Client: The target is a DNA-directed DNA polymerase from Pseudomonadota.

Target sequence: MERIAVIDFETTGMSPGQNCRATEIAVAIVEDGRIVARYQSLMNSGAYVPPFIESLTGISNAMLRTAPPAAQVMAEVAEFVGSTPLVAHNASFDQKFWDAELALIKRQRVQNFACSMLLARRLLPQAPNHKLGTLNSWAQLPNTGKAHRAMADTEMAANLMLFMAELLRQRHGIPTISHQLLCSLQKVPAAKIAEALSRARGSR

Starting minibinder sequence: DDDDEERAEEIVNFLDYLVDGVRPIKTENYYFVQAPLPGEKVVFHSFRKGSKKKKQLKFEIVPKEDAEEYIEETEKQ

Backbone model:
């Protein structure tokens, strides 16, 4: 599988457009069948963490007061990732925050996002659902720590991508998996996925 | 309407990211999205059918034992 950067944000809420901000970022770089590098930080933007978000994530307003400034963290993580193509589980959520946090430091994303959830819907239709925790248990992926903390979720999503890459190699005969292929497969309707995988096998 | 269902689905998808057991609940006048929290509590988001107010999401935390009463009291509004 091509080198990818798997990311996860924890946030104060649902959308940057509703004054929500990132509170934690984690990145796992996946290359040559393994996680080769990691970055994690809490992020202090001055934004308020609602009590129910604290209950579910374990990230409090007090913890954030001693964290590095969000602008500093985003500059560091942008350099850490560079132009490496991105993956997130439910990528539309993480893409909104990635783009919004970068915009605050006057930068733009240059790489595409793939979504491990949309890929799992196509490649793992027999799973009970496609939530990250369910997929982890269903596929017997390694336990990565407390759920809903960014690094634990990032490592789960990275391991899911490695699992699906192995499935594409062994079951579908696709030995080289590009990020562009991942972006195309996630858009294929479920009824057409077998045909799309057959075409990808033939062109590789 | 279709906008209301889409709005409820977005909230379900957000909470599903954080916790298992998320429940959408439709009543005569409202949509509710309920999710469990630690400590025998639940969190609700609710909106009246047809409402255009979506500038800021509000989430209400109530004891799990009070969840039905919360729905009934909200429906009266």
């Amino acid at each position: 599988m091509e080198r990818i950067a798997v990311i996860d944000f924890e946030t104060t809420g649902m959308s940057p457009g509703q004054n929500c901000r990132a509170t934690e970022i984690a990145v796992a770089i996946v290359e040559d069948g393994r996680i080769v590098a990691r970055y994690q930080s809490l992020m202090n933007s001055g934004a308020y963490v609602p009590p129910f978000i604290e209950s579910l994530t374990g990230i409090s307003n007090a913890m954030l007061r001693t964290a590095p400034p969000a602008a500093q963290v985003m500059a560091e993580v942008a350099e850490f990732v560079g132009s490496t193509p991105l993956v997130a589980h439910n990528a539309s959520f993480d893409q909104k925050f990635w783009d919004a946090e970068l915009a605050l430091i006057k930068r733009q994303r240059v790489q595409n996002f793939a979504c491990s959830m949309l890929l799992a819907r196509r490649l793992l239709p027999q799973a009970p659902n496609h939530k990250l925790g369910t997929l982890n248990s269903w596929a017997q992926l390694p336990n990565t720590g407390k759920a809903h903390r960014a690094m634990a979720d990032t490592e789960m999503a990275a391991n899911l991508m490695l699992f699906m890459a192995e499935l594409l190699r062994q079951r579908h005969g696709i030995p080289t998996i590009s990020h562009q292929l991942l972006c195309s497969l996630q858009k294929v309707p479920a009824a057409k996925i077998a045909e799309a995988l057959s075409r990808a096998r033939g062109s590789r | 309407d279709d906008d209301d269902e889409e709005r409820a689905e977005e909230i379900v998808n957000f909470l599903d990211y954080l916790v298992d057991g998320v429940r959408p609940i439709k009543t005569e006048n409202y949509y509710f999205v309920q999710a469990p929290l630690p400590g025998e509590k639940v969190v609700f988001h609710s909106f009246r059918k047809g409402s255009k107010k979506k500038k800021q999401l509000k989430f209400e935390i109530v004891p799990k034992e009070d969840a039905e009463e919360y729905i009934e009291e909200t429906e009266k509004q």

Consultant: The structures and their effects on binding are computed estimates, untested by experiment.

Client: What do Y17R and I61T do to the starting binder?

Consultant: Predicted binding is much stronger, making this the best design so far. Y17 hydrogen-bonds to the target's H89 backbone; arginine instead reaches the F9 backbone and forms salt bridges with target D8 and D94. Position 61 largely withdraws from target P51 and F52. Charge pairing probably explains the gain, though neither substitution is isolated.

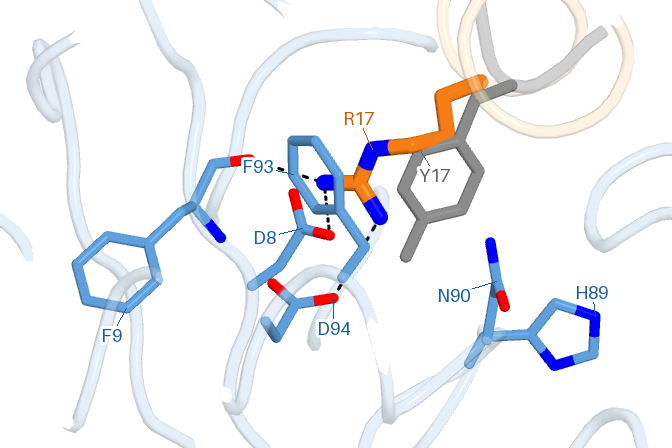
Y17R, old side chain gray and new orange, with target residues including D8, F9 and D94 in blue. The close-ups each come from a single predicted structure, whose polar contacts are dashed; only those that persist from model to model count as bonds in the text.

Client: Keeping those, what about D16N, L18H and Q56E?

Consultant: The modelled interaction gets weaker. Neutral N16 loses the salt bridge to target K131, and binder positions 17 and 18 lose their backbone hydrogen bonds to target H148. Either loss could matter.

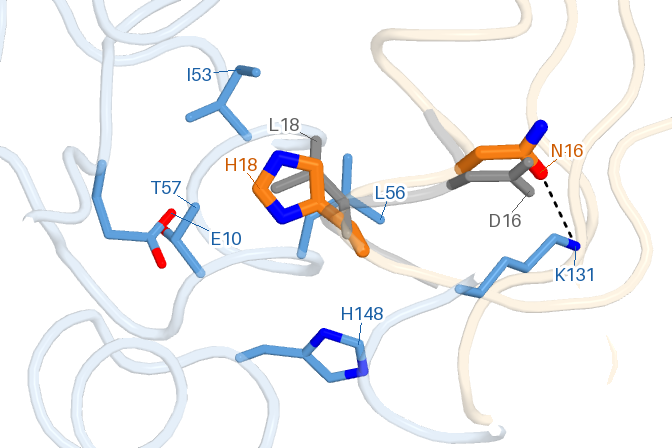
L18H and D16N near target L56, K131 and H148.

Client: And E10L with L18K?

Consultant: The calculation strongly disfavors them. K18 gains a salt bridge to the target's E10, but the binder's own E10 is no longer there to pair with target K96. Backbone hydrogen bonds to target H148 and Q18 also disappear.

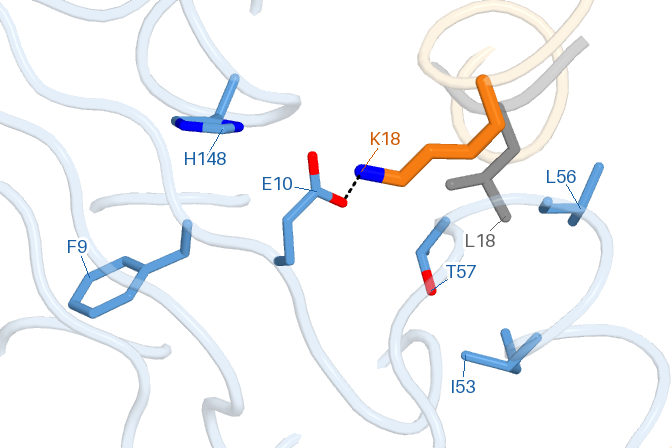
L18K near target E10, L56 and H148.

Client: How does F14W compare?

Consultant: Predicted binding is about the same, so F14 stays. Tryptophan keeps the packing against target G13, M14, I53 and F93 and adds F52, while backbone bonds to target Q18 vanish. This hydrophobic site seems to accept either ring.

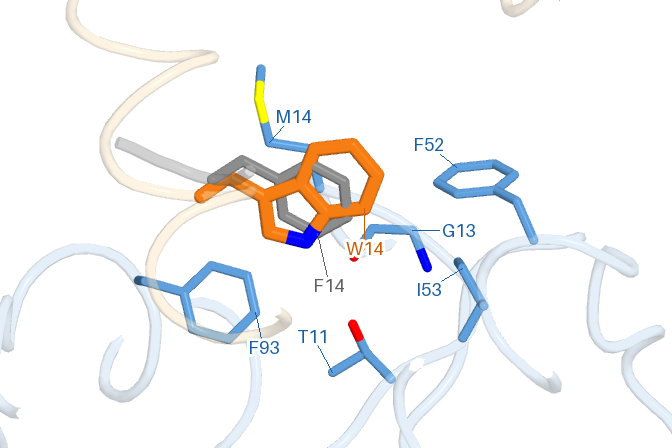
F14W among target M14, F52, I53 and F93.

Client: What about L15I and L57N?

Consultant: This variant has weaker predicted binding. L57 rests against target M14 and bonds through its backbone to target Q18; polar asparagine does neither. Position 15 loses only a glancing contact with target F52, so I suspect L57N.

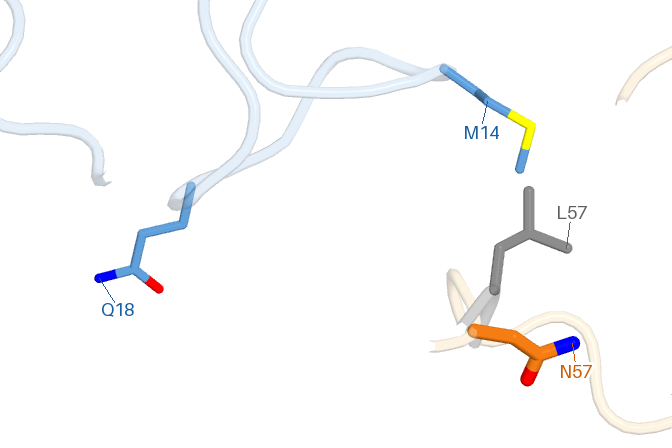
L57N beside target M14 and Q18.

Client: Suppose F14A accompanies a return to tyrosine, R17Y?

Consultant: The pair is heavily disfavored by the calculation, and no reliable binding arrangement emerges. Removing both a large nonpolar ring and the charge that pairs with target D8 and D94 plausibly leaves the helix unanchored.

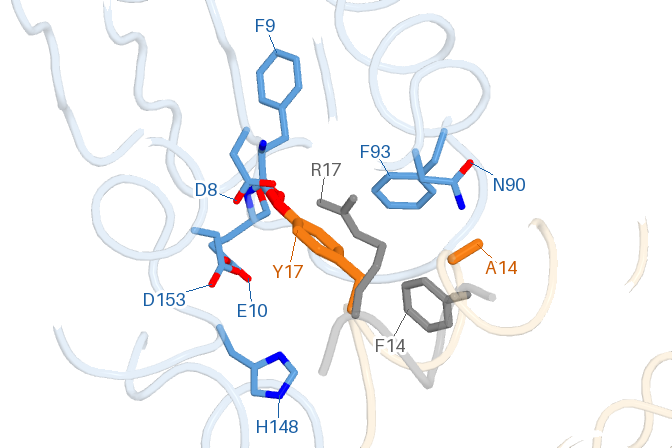
R17Y and F14A with target D8, F93 and H148.

Client: What happens with L37D, in the second strand?

Consultant: Predicted binding weakens. Leucine lies against target F52 and L56, whereas aspartate hydrogen-bonds to target S55. That bond apparently cannot repay the lost hydrophobic packing.

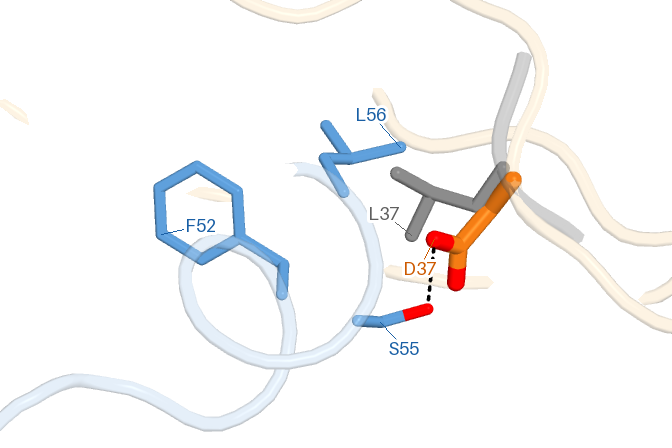
L37D near target F52, S55 and L56.

Client: And H45L, in the third strand?

Consultant: The modelled interaction gets stronger, so H45L joins the best design so far. Histidine has no lasting target contact, while leucine reaches target F52, probably covering more of its nonpolar ring. Binder F59 also gains contact with target P50.

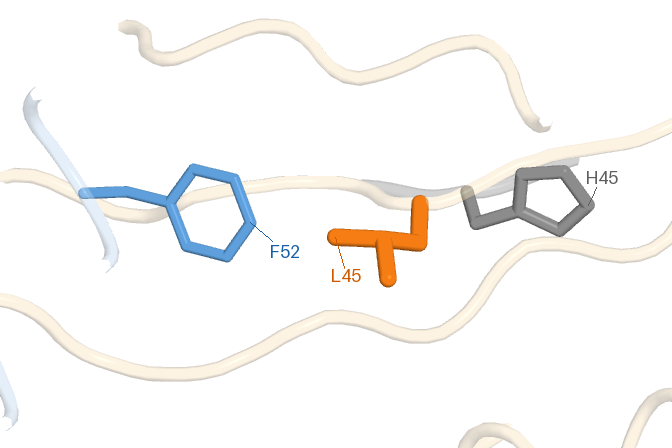
H45L beside target F52.

Client: On that background, what does E9F do?

Consultant: It leaves predicted binding essentially unchanged and is not kept. E9 makes no consistent contact, and phenylalanine only grazes target R121, so the ring seems to have little to cover.

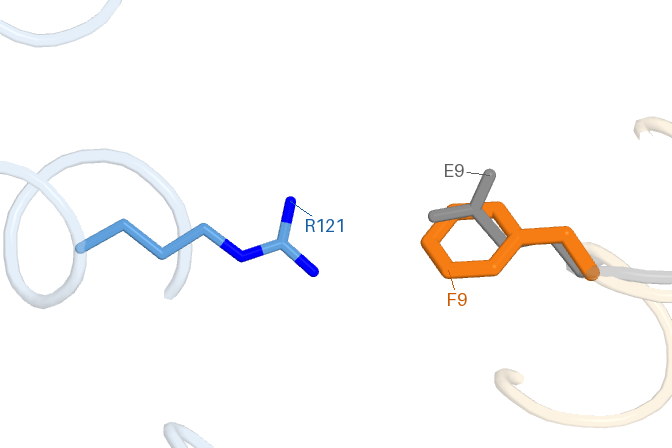
E9F near target R121.

Client: How do F14T and K53G fare?

Consultant: They are disfavored by the calculation, and the binder sits differently. Threonine hydrogen-bonds to target N90 but loses target G13 and I53, perhaps being too small to span the site. G53 gives up a faint contact with target Q18 and may loosen the binder's loop.

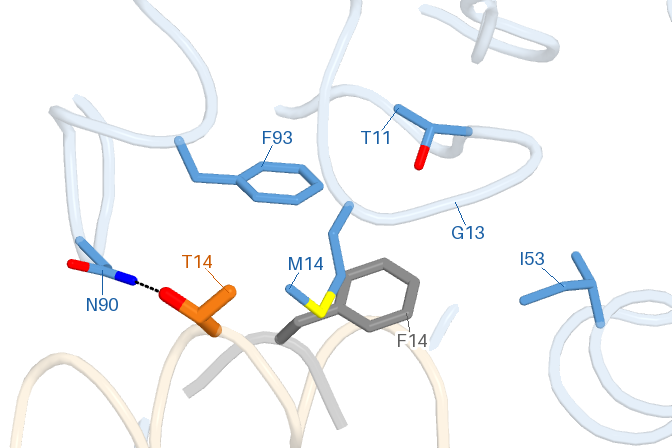
F14T among target G13, I53, N90 and F93.

Client: What about Q56H?

Consultant: The modelled interaction holds level, and Q56 stays. Glutamine merely brushes target Q18 and histidine makes no stable contact, so little appears to be at stake.

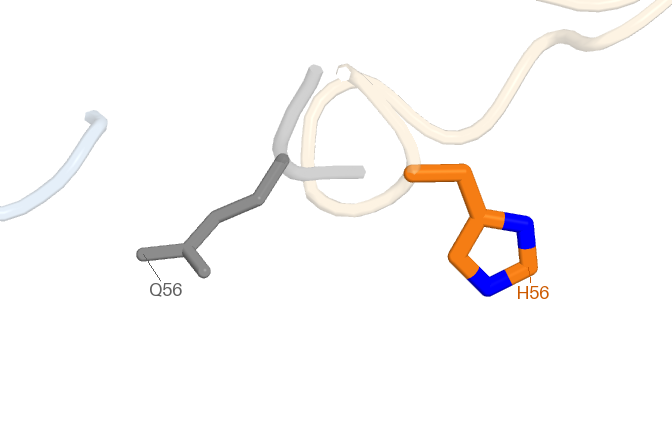
Q56H, with the old binder laid onto the new pose and no target residue close enough to draw.

Client: And F14I, D16P and L57F together?

Consultant: Predicted binding is far weaker, with no dependable placement of the binder. Proline cannot replace D16's salt bridge to target K131 and may distort the helix, while isoleucine lacks F14's broad ring. The individual effects, including that of L57F beside target M14, cannot be separated.

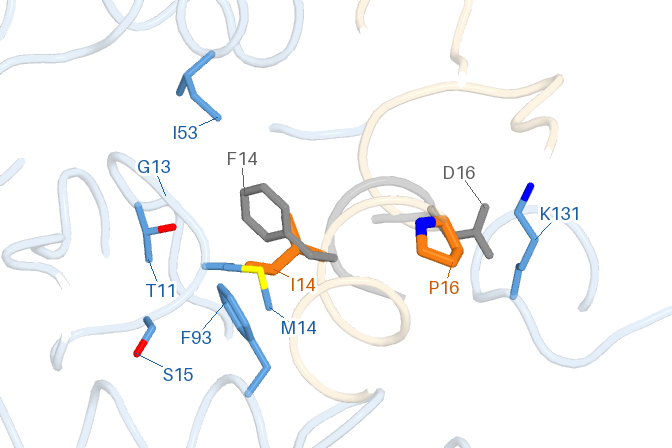
F14I and D16P laid onto the earlier design's pose, near target M14, F93 and K131.

Client: What does V43Y do alone?

Consultant: The modelled interaction gets much weaker. Tyrosine touches target F52 as valine does, but binder L37, L57 and F59 lose their contacts with target F52, M14 and P50, respectively. The bulky ring probably disrupts the surrounding fit.

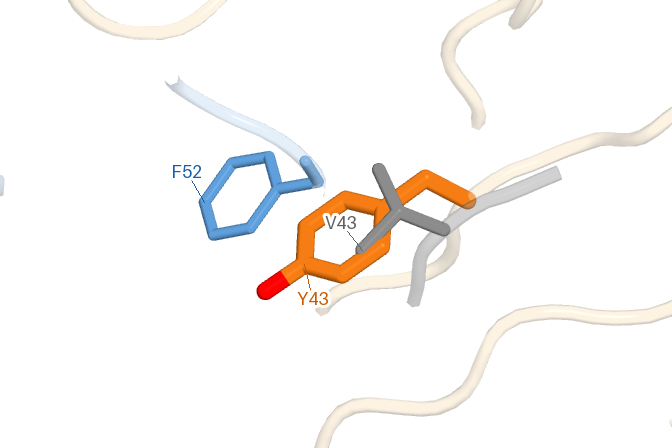
V43Y beside target F52.

Client: How about F14Q, R17K and V19Y?

Consultant: That variant is strongly disfavored by the calculation and adopts another pose. Lysine keeps the salt bridges to target D8 and D94 but not the bond to the F9 backbone. Q14 loses target G13 and I53, and position 19 moves from target L56 to F52. Preserving the charge pairing is apparently insufficient here.

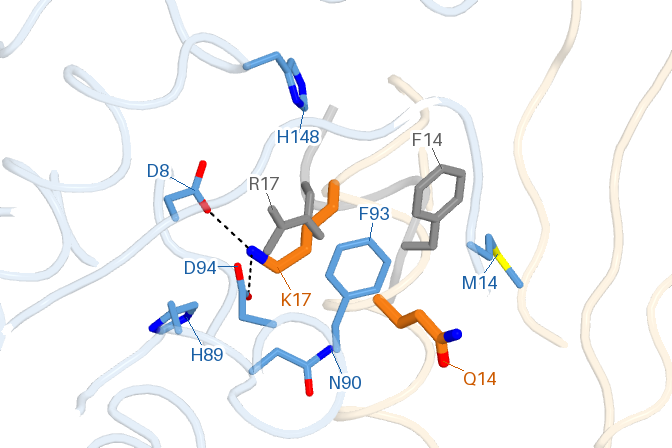
R17K and F14Q near target D8, M14, F93 and D94.

Client: What follows from L18Y, Q56E and F59Y?

Consultant: Predicted binding stays about level, so none is carried forward. Y18 keeps target L56, adds T57 and hydrogen-bonds to target E10, while Y59 packs as phenylalanine does. Binder V19 and L37 lose contact with target L56 and F52, respectively, possibly cancelling the gains.

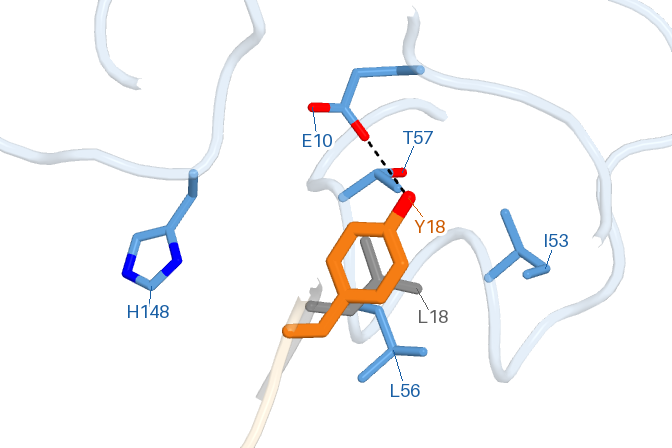
L18Y near target E10, L56 and T57.

Client: And R7F, L57Y and F59Y?

Consultant: The calculation favors this variant, which becomes the best design so far. R7 only skims target Q18, whereas F7 settles against target M14. The tyrosines retain their predecessors' contacts, Y57 with target M14 and Y59 with target P50 and F52. New aromatic packing on methionine is a plausible cause, but R7F is never assessed alone.

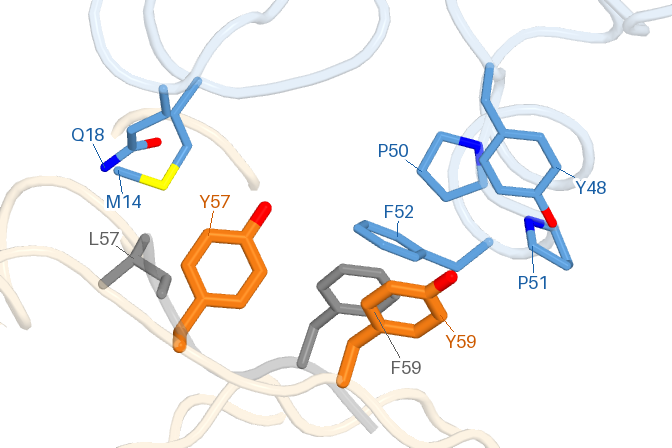
F59Y and L57Y near target M14, P50 and F52.

Client: From there, what about L15S and L18F?

Consultant: Predicted binding becomes much weaker, and the binder shifts. S15 now meets target L56, and F18 adds target E10 and T57, trading the backbone bond to target H148 for one to R149. Binder R17 loses its bond to target F9, and D20 its salt bridge to target K131. The shift seems costly, but since Y18 is tolerated in another variant, ring size alone is an unlikely explanation.

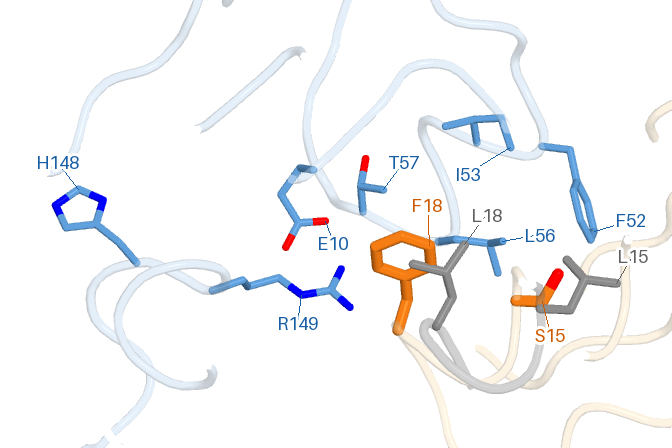
L18F and L15S near target E10, L56, H148 and R149.

Client: What do V19N and L45F do?

Consultant: They make the modelled interaction far weaker. Asparagine retains little of valine's packing on target L56. F45 still meets target F52, but binder Y59 loses target P50. Polarity at 19 and crowding at 45 could both contribute.

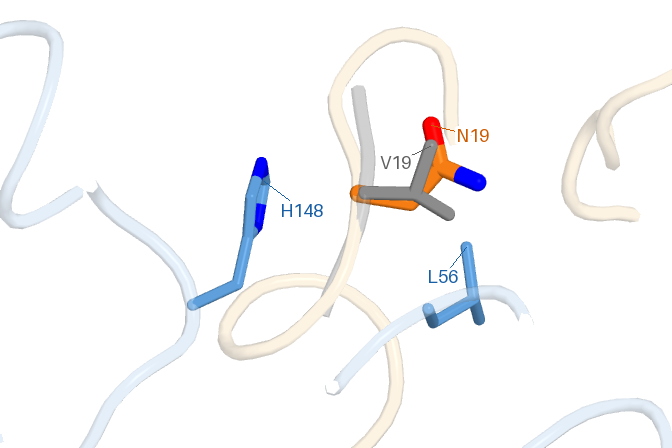
V19N near target L56 and H148.

Client: Which design comes out best overall?

Consultant: The one carrying R7F, Y17R, H45L, L57Y, F59Y and I61T. Its interface is confidently modelled, and its predicted binding is much stronger than the starting design's.

Its sequence: DDDDEEFAEEIVNFLDRLVDGVRPIKTENYYFVQAPLPGEKVVFLSFRKGSKKKKQYKYETVPKEDAEEYIEETEKQ

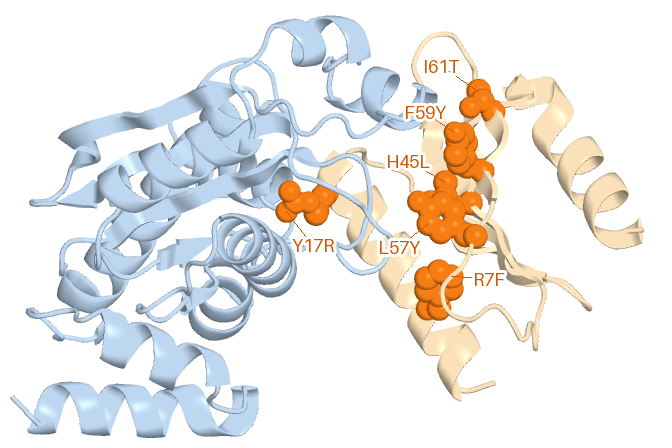
The whole final complex, target pale blue and binder pale orange, with side chains that differ from the start as orange spheres.

Client: So what does this target want from a binder?

Consultant: The predictions favor a helix with matched charges: arginine at 17 for target D8, D94 and the F9 backbone, and aspartates at 16 and nearby 20 for target K131. They also favor an aromatic ring at 14, among target M14, I53 and F93, with the backbone at 17 and 18 close to target H148.

Around that core, they favor fitted hydrophobic packing. Binder L37, V43, L45 and an aromatic at 59 surround target F52; L18 and V19 cover target L56; and F7 and Y57 meet target M14. Some of these preferences rest only on combined substitutions, and positions 9 and 56 appear to matter little.

The calculations argue against aspartate at 37 and a bulky ring at 43 and, less directly, against small or polar residues at 14, proline at 16 and asparagine at 19 or 57. A new contact is unlikely to help if it displaces those already holding the binder in position.